The target was the nucleotidyl transferase AbiEii toxin of a type IV toxin-antitoxin system, from an unclassified Curtobacterium.

Target sequence: MQRRVASIALAATDDSGFALAGSGAIREHGFTARPTADVDLFTDRRDAGGFERALGDVIAQLASEGFVVAVARRFELFARLRVTLDGEVVEVDLGVDWRARQPVVLALGPVLDEYDAVSNKVAALFSRAEARDYLDVDAIRRSGRFSDAELLDGAAEHDDGFDRQLFAEALRQVRRIGSRRVREYGVTPAELAGVERRLTDWADEIEAAIGAEH

Starting nanobody, numbered sequentially along the chain: QVQLVESGGGSVQAGGSLRLSCAASGKIDDDWVFGWFRQAPGKEREGVAALRLPFGFTYYADSVKGRFTVSLDNAKNTVYLQMNSLKPEDTALYYCAAVEPYHGRWSASYGYHYWGQGTQVTVSA

All structures and shifts in binding described here were computed, and none was checked by experiment.

The first mutant changed glycine 111 to lysine in the binder's CDR3 loop, and predicted affinity rose. Glycine had made no lasting contact, whereas the long, positively charged lysine formed a salt bridge with target Asp97. Binder His103 also came to rest against target Ala123. The new charge pair was the likeliest source of the gain, and this mutant became the template for further changes.

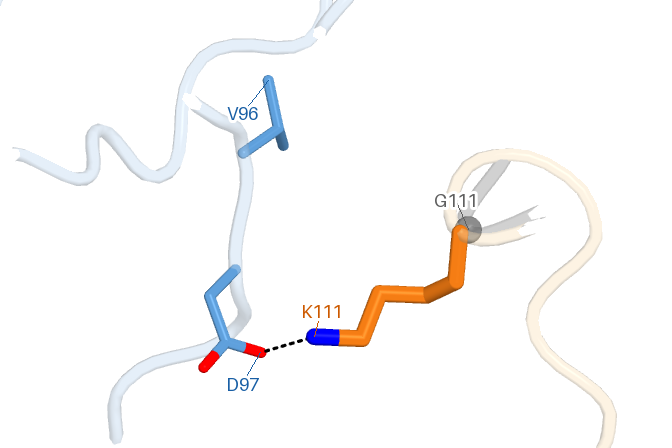
Glycine 111 to lysine beside target Val96 and Asp97, with the old side chain gray, the new one orange and target residues blue. Throughout, dashed lines are the polar contacts of just the one model drawn; the text follows the consensus of the predictions, so the two can differ.

Arginine 52 to histidine in CDR2, together with histidine 113 to arginine in CDR3, ranked worse than the template. Binder Arg52 had lain against target Ser127 and formed a salt bridge with Asp159. Histidine kept the Ser127 contact and added a hydrogen bond to its backbone, but lost the bridge. Binder Arg113 met target Phe75 and Phe78, as its predecessor had. Either substitution could have been responsible, and neither was kept.

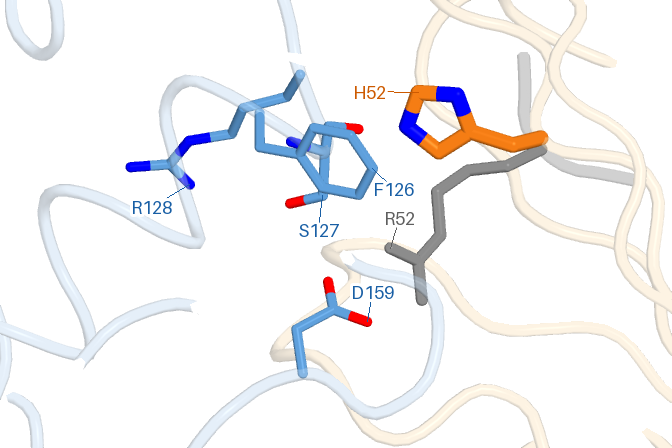
Arginine 52 to histidine, with target Phe126, Ser127, Arg128 and Asp159.

Changing arginine 105 to serine in CDR3 left predicted affinity about level. The arginine had stretched across target Trp98 and Asp160 and hydrogen-bonded to the backbone of Glu157. Serine replaced these contacts with a hydrogen bond to Asp160, apparently an even trade. The template stayed as it was.

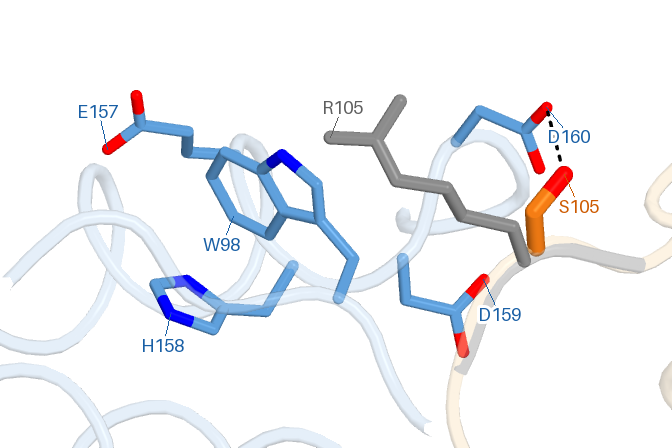
Arginine 105 to serine, with target Trp98 and Glu157 through Asp160.

The next mutant combined tyrosine 102 to glutamine with arginine 105 to serine, both in CDR3, and it ranked better. Ser105 again bonded to target Asp160, while position 102 only grazed target Ser127 before and after. Elsewhere, binder Pro54 and Pro101 gained contact with target Arg128, and binder His103 gained a hydrogen bond to target Asp97. Since the serine alone had been neutral, the glutamine appeared to make the difference, by itself or with the serine, perhaps by altering how the loop settled. Both substitutions entered the template.

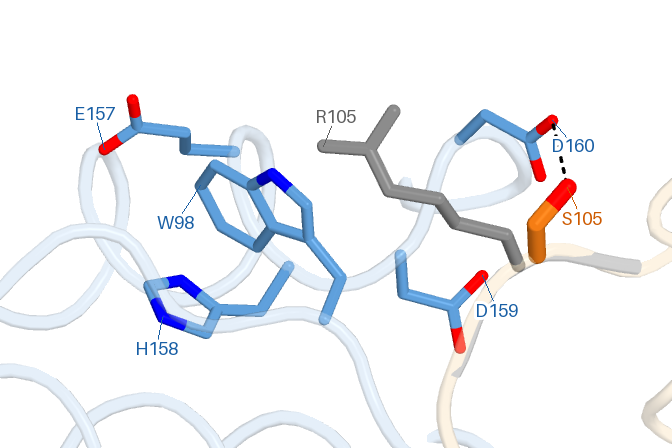
Arginine 105 to serine in the double mutant, with target Trp98 and Glu157 through Asp160.

With histidine 103 to leucine and histidine 113 to phenylalanine, both in CDR3, predicted affinity fell. His103 had hydrogen-bonded to target Asp97 and Asn120 while nestling against Asn120, Ala123 and Ala124. Leucine, whose side chain cannot form hydrogen bonds, found no stable contact there. A salt bridge between binder Glu100 and target Arg80 also disappeared. Phe113 preserved the contacts with target Phe75 and Phe78, so position 103 was the more plausible cause, though it was not tested alone. The pair was dropped.

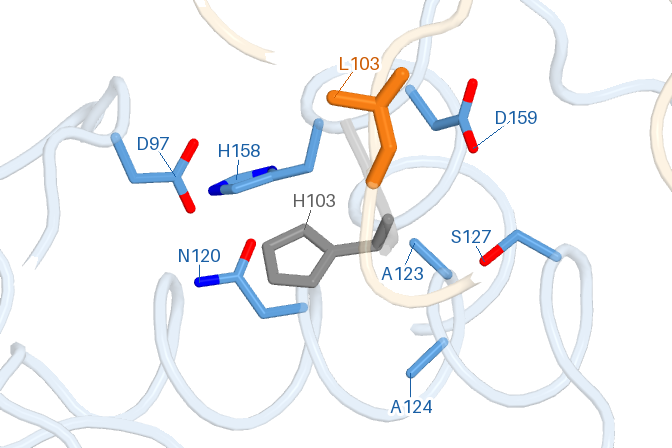
Histidine 103 to leucine, among target residues including Asp97, Asn120, Ala123 and Ala124.

A CDR3 mutant carrying glycine 104 to phenylalanine and lysine 111 to glycine ranked far worse and was set aside. The backbone of Gly104 had hydrogen-bonded to target Asp159, whereas phenylalanine merely brushed His158 and Asp159. The reversion at 111 removed the salt bridge to target Asp97. Undoing that earlier gain probably explained part of the fall, and a bulky residue at 104 may also have disturbed a backbone shape that glycine allowed.

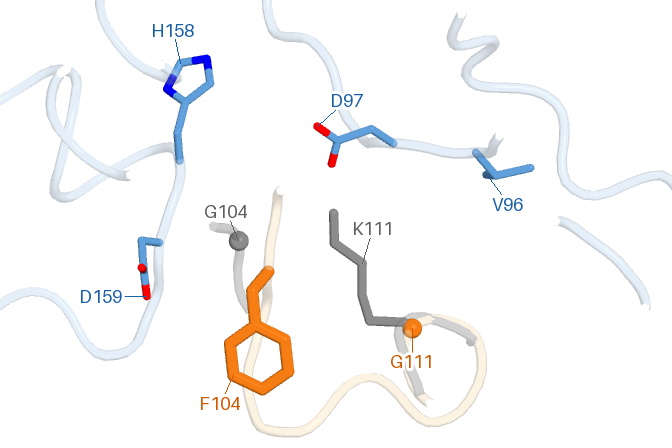
Glycine 104 to phenylalanine and lysine 111 to glycine, with target Val96, Asp97, His158 and Asp159.

Phenylalanine 57 to methionine in CDR2, paired with glutamine 102 to threonine in CDR3, lowered predicted affinity. Methionine still reached target Phe126 and Leu166, and the threonine backbone gained a hydrogen bond to target Ser127. However, binder Phe55 lost contact with target Ala129 and Gln173, as did binder Pro54 with target Arg128. A flexible methionine may have supported CDR2 less well than a rigid ring, but the two substitutions were not separated. Neither was retained.

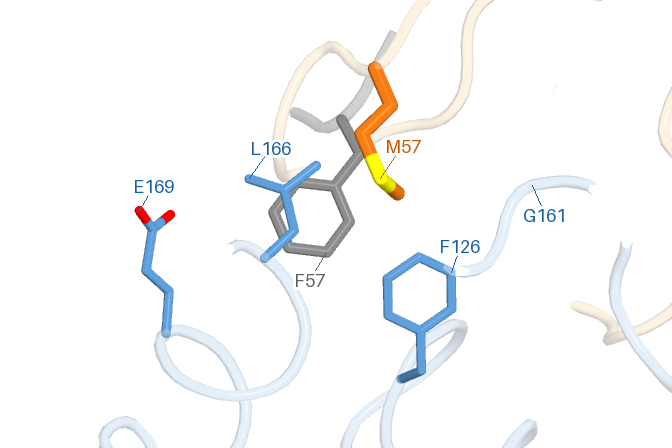
Phenylalanine 57 to methionine, with target Phe126, Gly161, Leu166 and Glu169.

When arginine 52 to tryptophan was combined with histidine 113 to valine, the mutant ranked far worse and was discarded. In the template, these positions had engaged target Ser127 and Asp159, and Phe75 and Phe78, respectively. The mutant could not be placed on the target with confidence, so there were no reliable new contacts to explain the result.

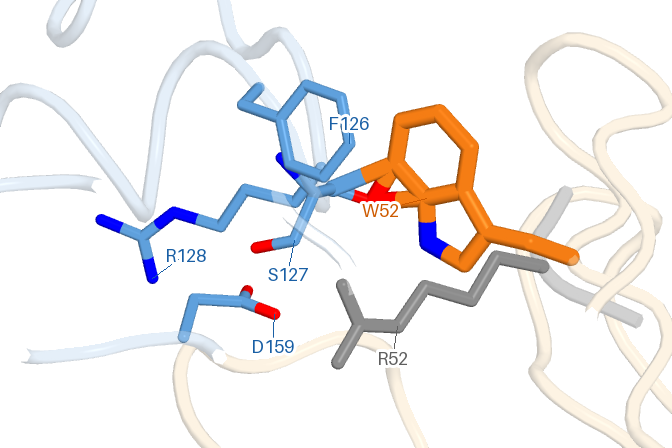
Arginine 52 to tryptophan, with target Phe126, Ser127, Arg128 and Asp159.

Arginine 52 to lysine, made alone, ranked worse. Lysine preserved the salt bridge to target Asp159 but no longer lay against Ser127. Positive charge thus seemed insufficient, and the flat guanidinium group of arginine may have supplied a packing surface that lysine lacked. The template kept its arginine.

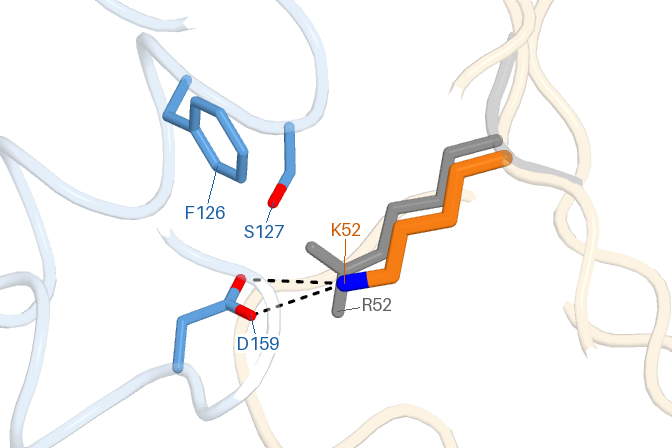
Arginine 52 to lysine, with target Phe126, Ser127 and Asp159.

The substitution of arginine 52 to tyrosine left predicted affinity essentially unchanged. In contrast to lysine, tyrosine kept the packing on target Ser127 and gave up the bridge to Asp159. Binder Phe55 gained contact with target Phe126, and binder Trp106 bonded to target Asp160 through its side chain in place of its backbone. The flat ring and these adjustments may have offset the missing charge. Tyrosine was not adopted.

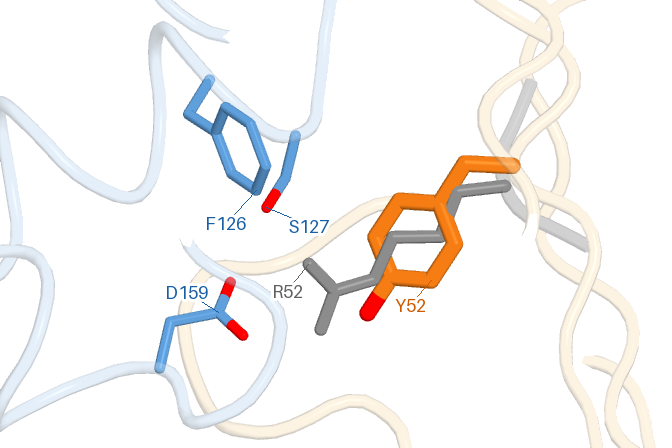
Arginine 52 to tyrosine, with target Phe126, Ser127 and Asp159.

Leucine 53 to isoleucine in CDR2, with serine 105 to tryptophan in CDR3, ranked about the same as the template. Position 53 lost only a glancing contact with target Ser127. Tryptophan exchanged the serine's hydrogen bond for packing against target Trp98, Asp159 and Asp160. Position 105 therefore appeared to accept very different side chains, each finding its own contacts. Neither change was carried forward.

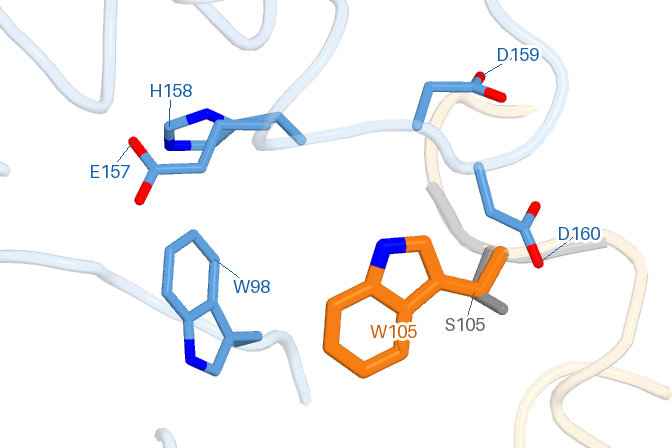
Serine 105 to tryptophan, with target Trp98 and Glu157 through Asp160.

On changing proline 54 to isoleucine in CDR2, predicted affinity rose sharply. Proline had rested against target Arg128, yet isoleucine only skimmed Ser127, Arg128 and Ala129, so the local contacts did not explain the gain. In CDR3, His103 gained packing against target Phe42 and Asp97 but lost its hydrogen bond to Asn120, and binder Ser105 shifted its bond to the backbone of target Asp160. Binder Glu100 lost its bridge to target Arg80. Releasing the backbone constraint of proline may have let the loops seat differently. This mutant became the template.

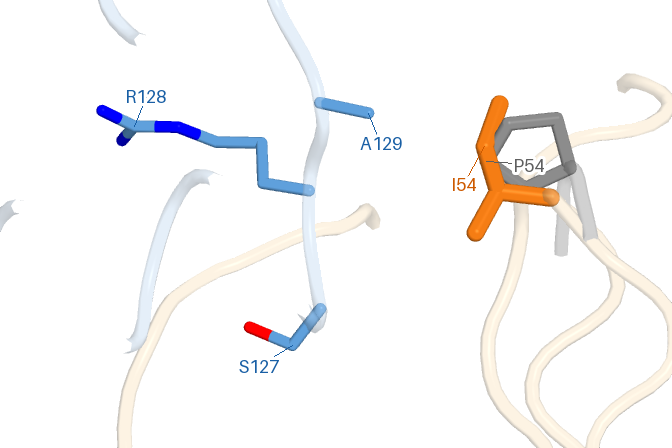
Proline 54 to isoleucine, with target Ser127, Arg128 and Ala129.

Serine 109 to alanine in CDR3 made no appreciable difference to the ranking. Serine had scarcely reached target Arg46, and alanine made no persistent contact, suggesting that the hydroxyl contributed little. The template retained serine.

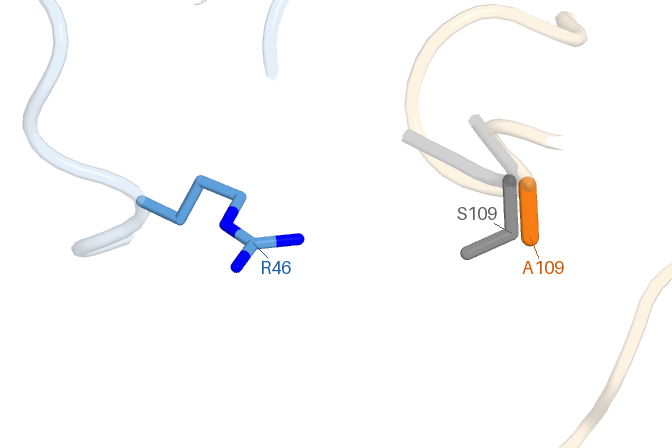
Serine 109 to alanine, with target Arg46.

Arginine 52 to threonine was joined by proline 101 to leucine in CDR3, and predicted affinity fell steeply. The short threonine held neither target Ser127 nor Asp159. Leucine replaced the proline's packing on target Arg128 with marginal contacts to Arg128 and Glu130. Binder His103 also lost its packing against target Phe42 and Asp97, and binder Asp31 came close to the similarly negative target Glu130. The disturbance seemed to spread across the interface and could not be assigned to one substitution. Both were dropped.

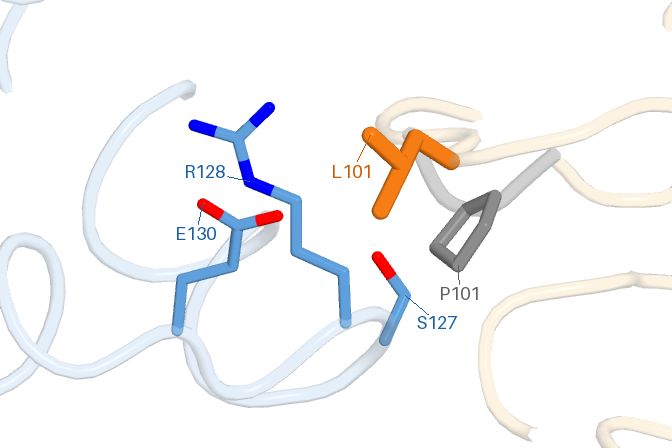
Proline 101 to leucine, with target Ser127, Arg128 and Glu130.

Arginine 52 to tyrosine, made again on the template that now carried Ile54, ranked worse and was not kept. Tyrosine once more met target Ser127 without bridging to Asp159, and binder Trp106 lost its backbone hydrogen bond to target Asp160. Binder Tyr110 gained contact with target Asp97, but the earlier gains at binder Phe55 and Trp106 did not recur. Tolerance of tyrosine apparently depended on the surrounding loop.

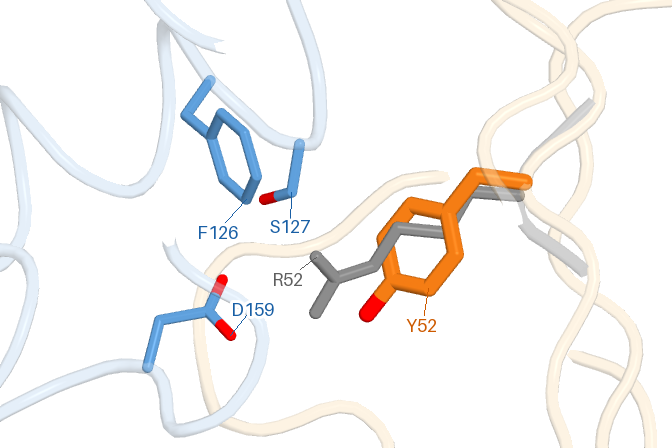
Arginine 52 to tyrosine, beside target Phe126, Ser127 and Asp159.

The best design carried glycine 111 to lysine, tyrosine 102 to glutamine, arginine 105 to serine and proline 54 to isoleucine. It ranked far better than the starting nanobody, and its interface was predicted with confidence.

Final sequence: QVQLVESGGGSVQAGGSLRLSCAASGKIDDDWVFGWFRQAPGKEREGVAALRLIFGFTYYADSVKGRFTVSLDNAKNTVYLQMNSLKPEDTALYYCAAVEPQHGSWSASYKYHYWGQGTQVTVSA

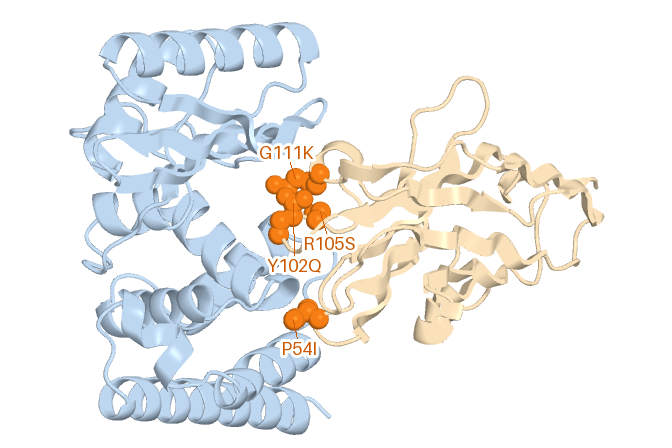
The whole final complex, with the target pale blue, the binder pale orange and side chains that differ from the start as orange spheres.

The predictions favored a binder that met the target's aspartates with positive charges and hydrogen bonds. Target Asp97 was served by a lysine at binder position 111 and by the polar ring of His103. Target Asp159 was best paired with arginine at binder position 52, which also packed against target Ser127, while target Asp160 took hydrogen bonds from binder Ser105, Trp106 and Ser107. Binder Glu100 supplied the opposite charge for target Arg73.

Rings provided much of the remaining contact, although most were never varied alone. Binder Phe55, Phe57 and Tyr59 covered the target surface around Phe126, Leu166 and Ala170. Binder Tyr110 lay on target Arg46 and Val96, and binder His113 and Tyr114 met the target's patch of Phe75 and Phe78. The predictions also preferred isoleucine to proline at 54 and, alongside Ser105, glutamine to tyrosine at 102, while leaving latitude at 105 and 109. They gave no support to replacing Arg52, and they disfavored the paired changes that put leucine at 101 or 103, methionine at 57, or a bulky residue at 104 with the loss of Lys111.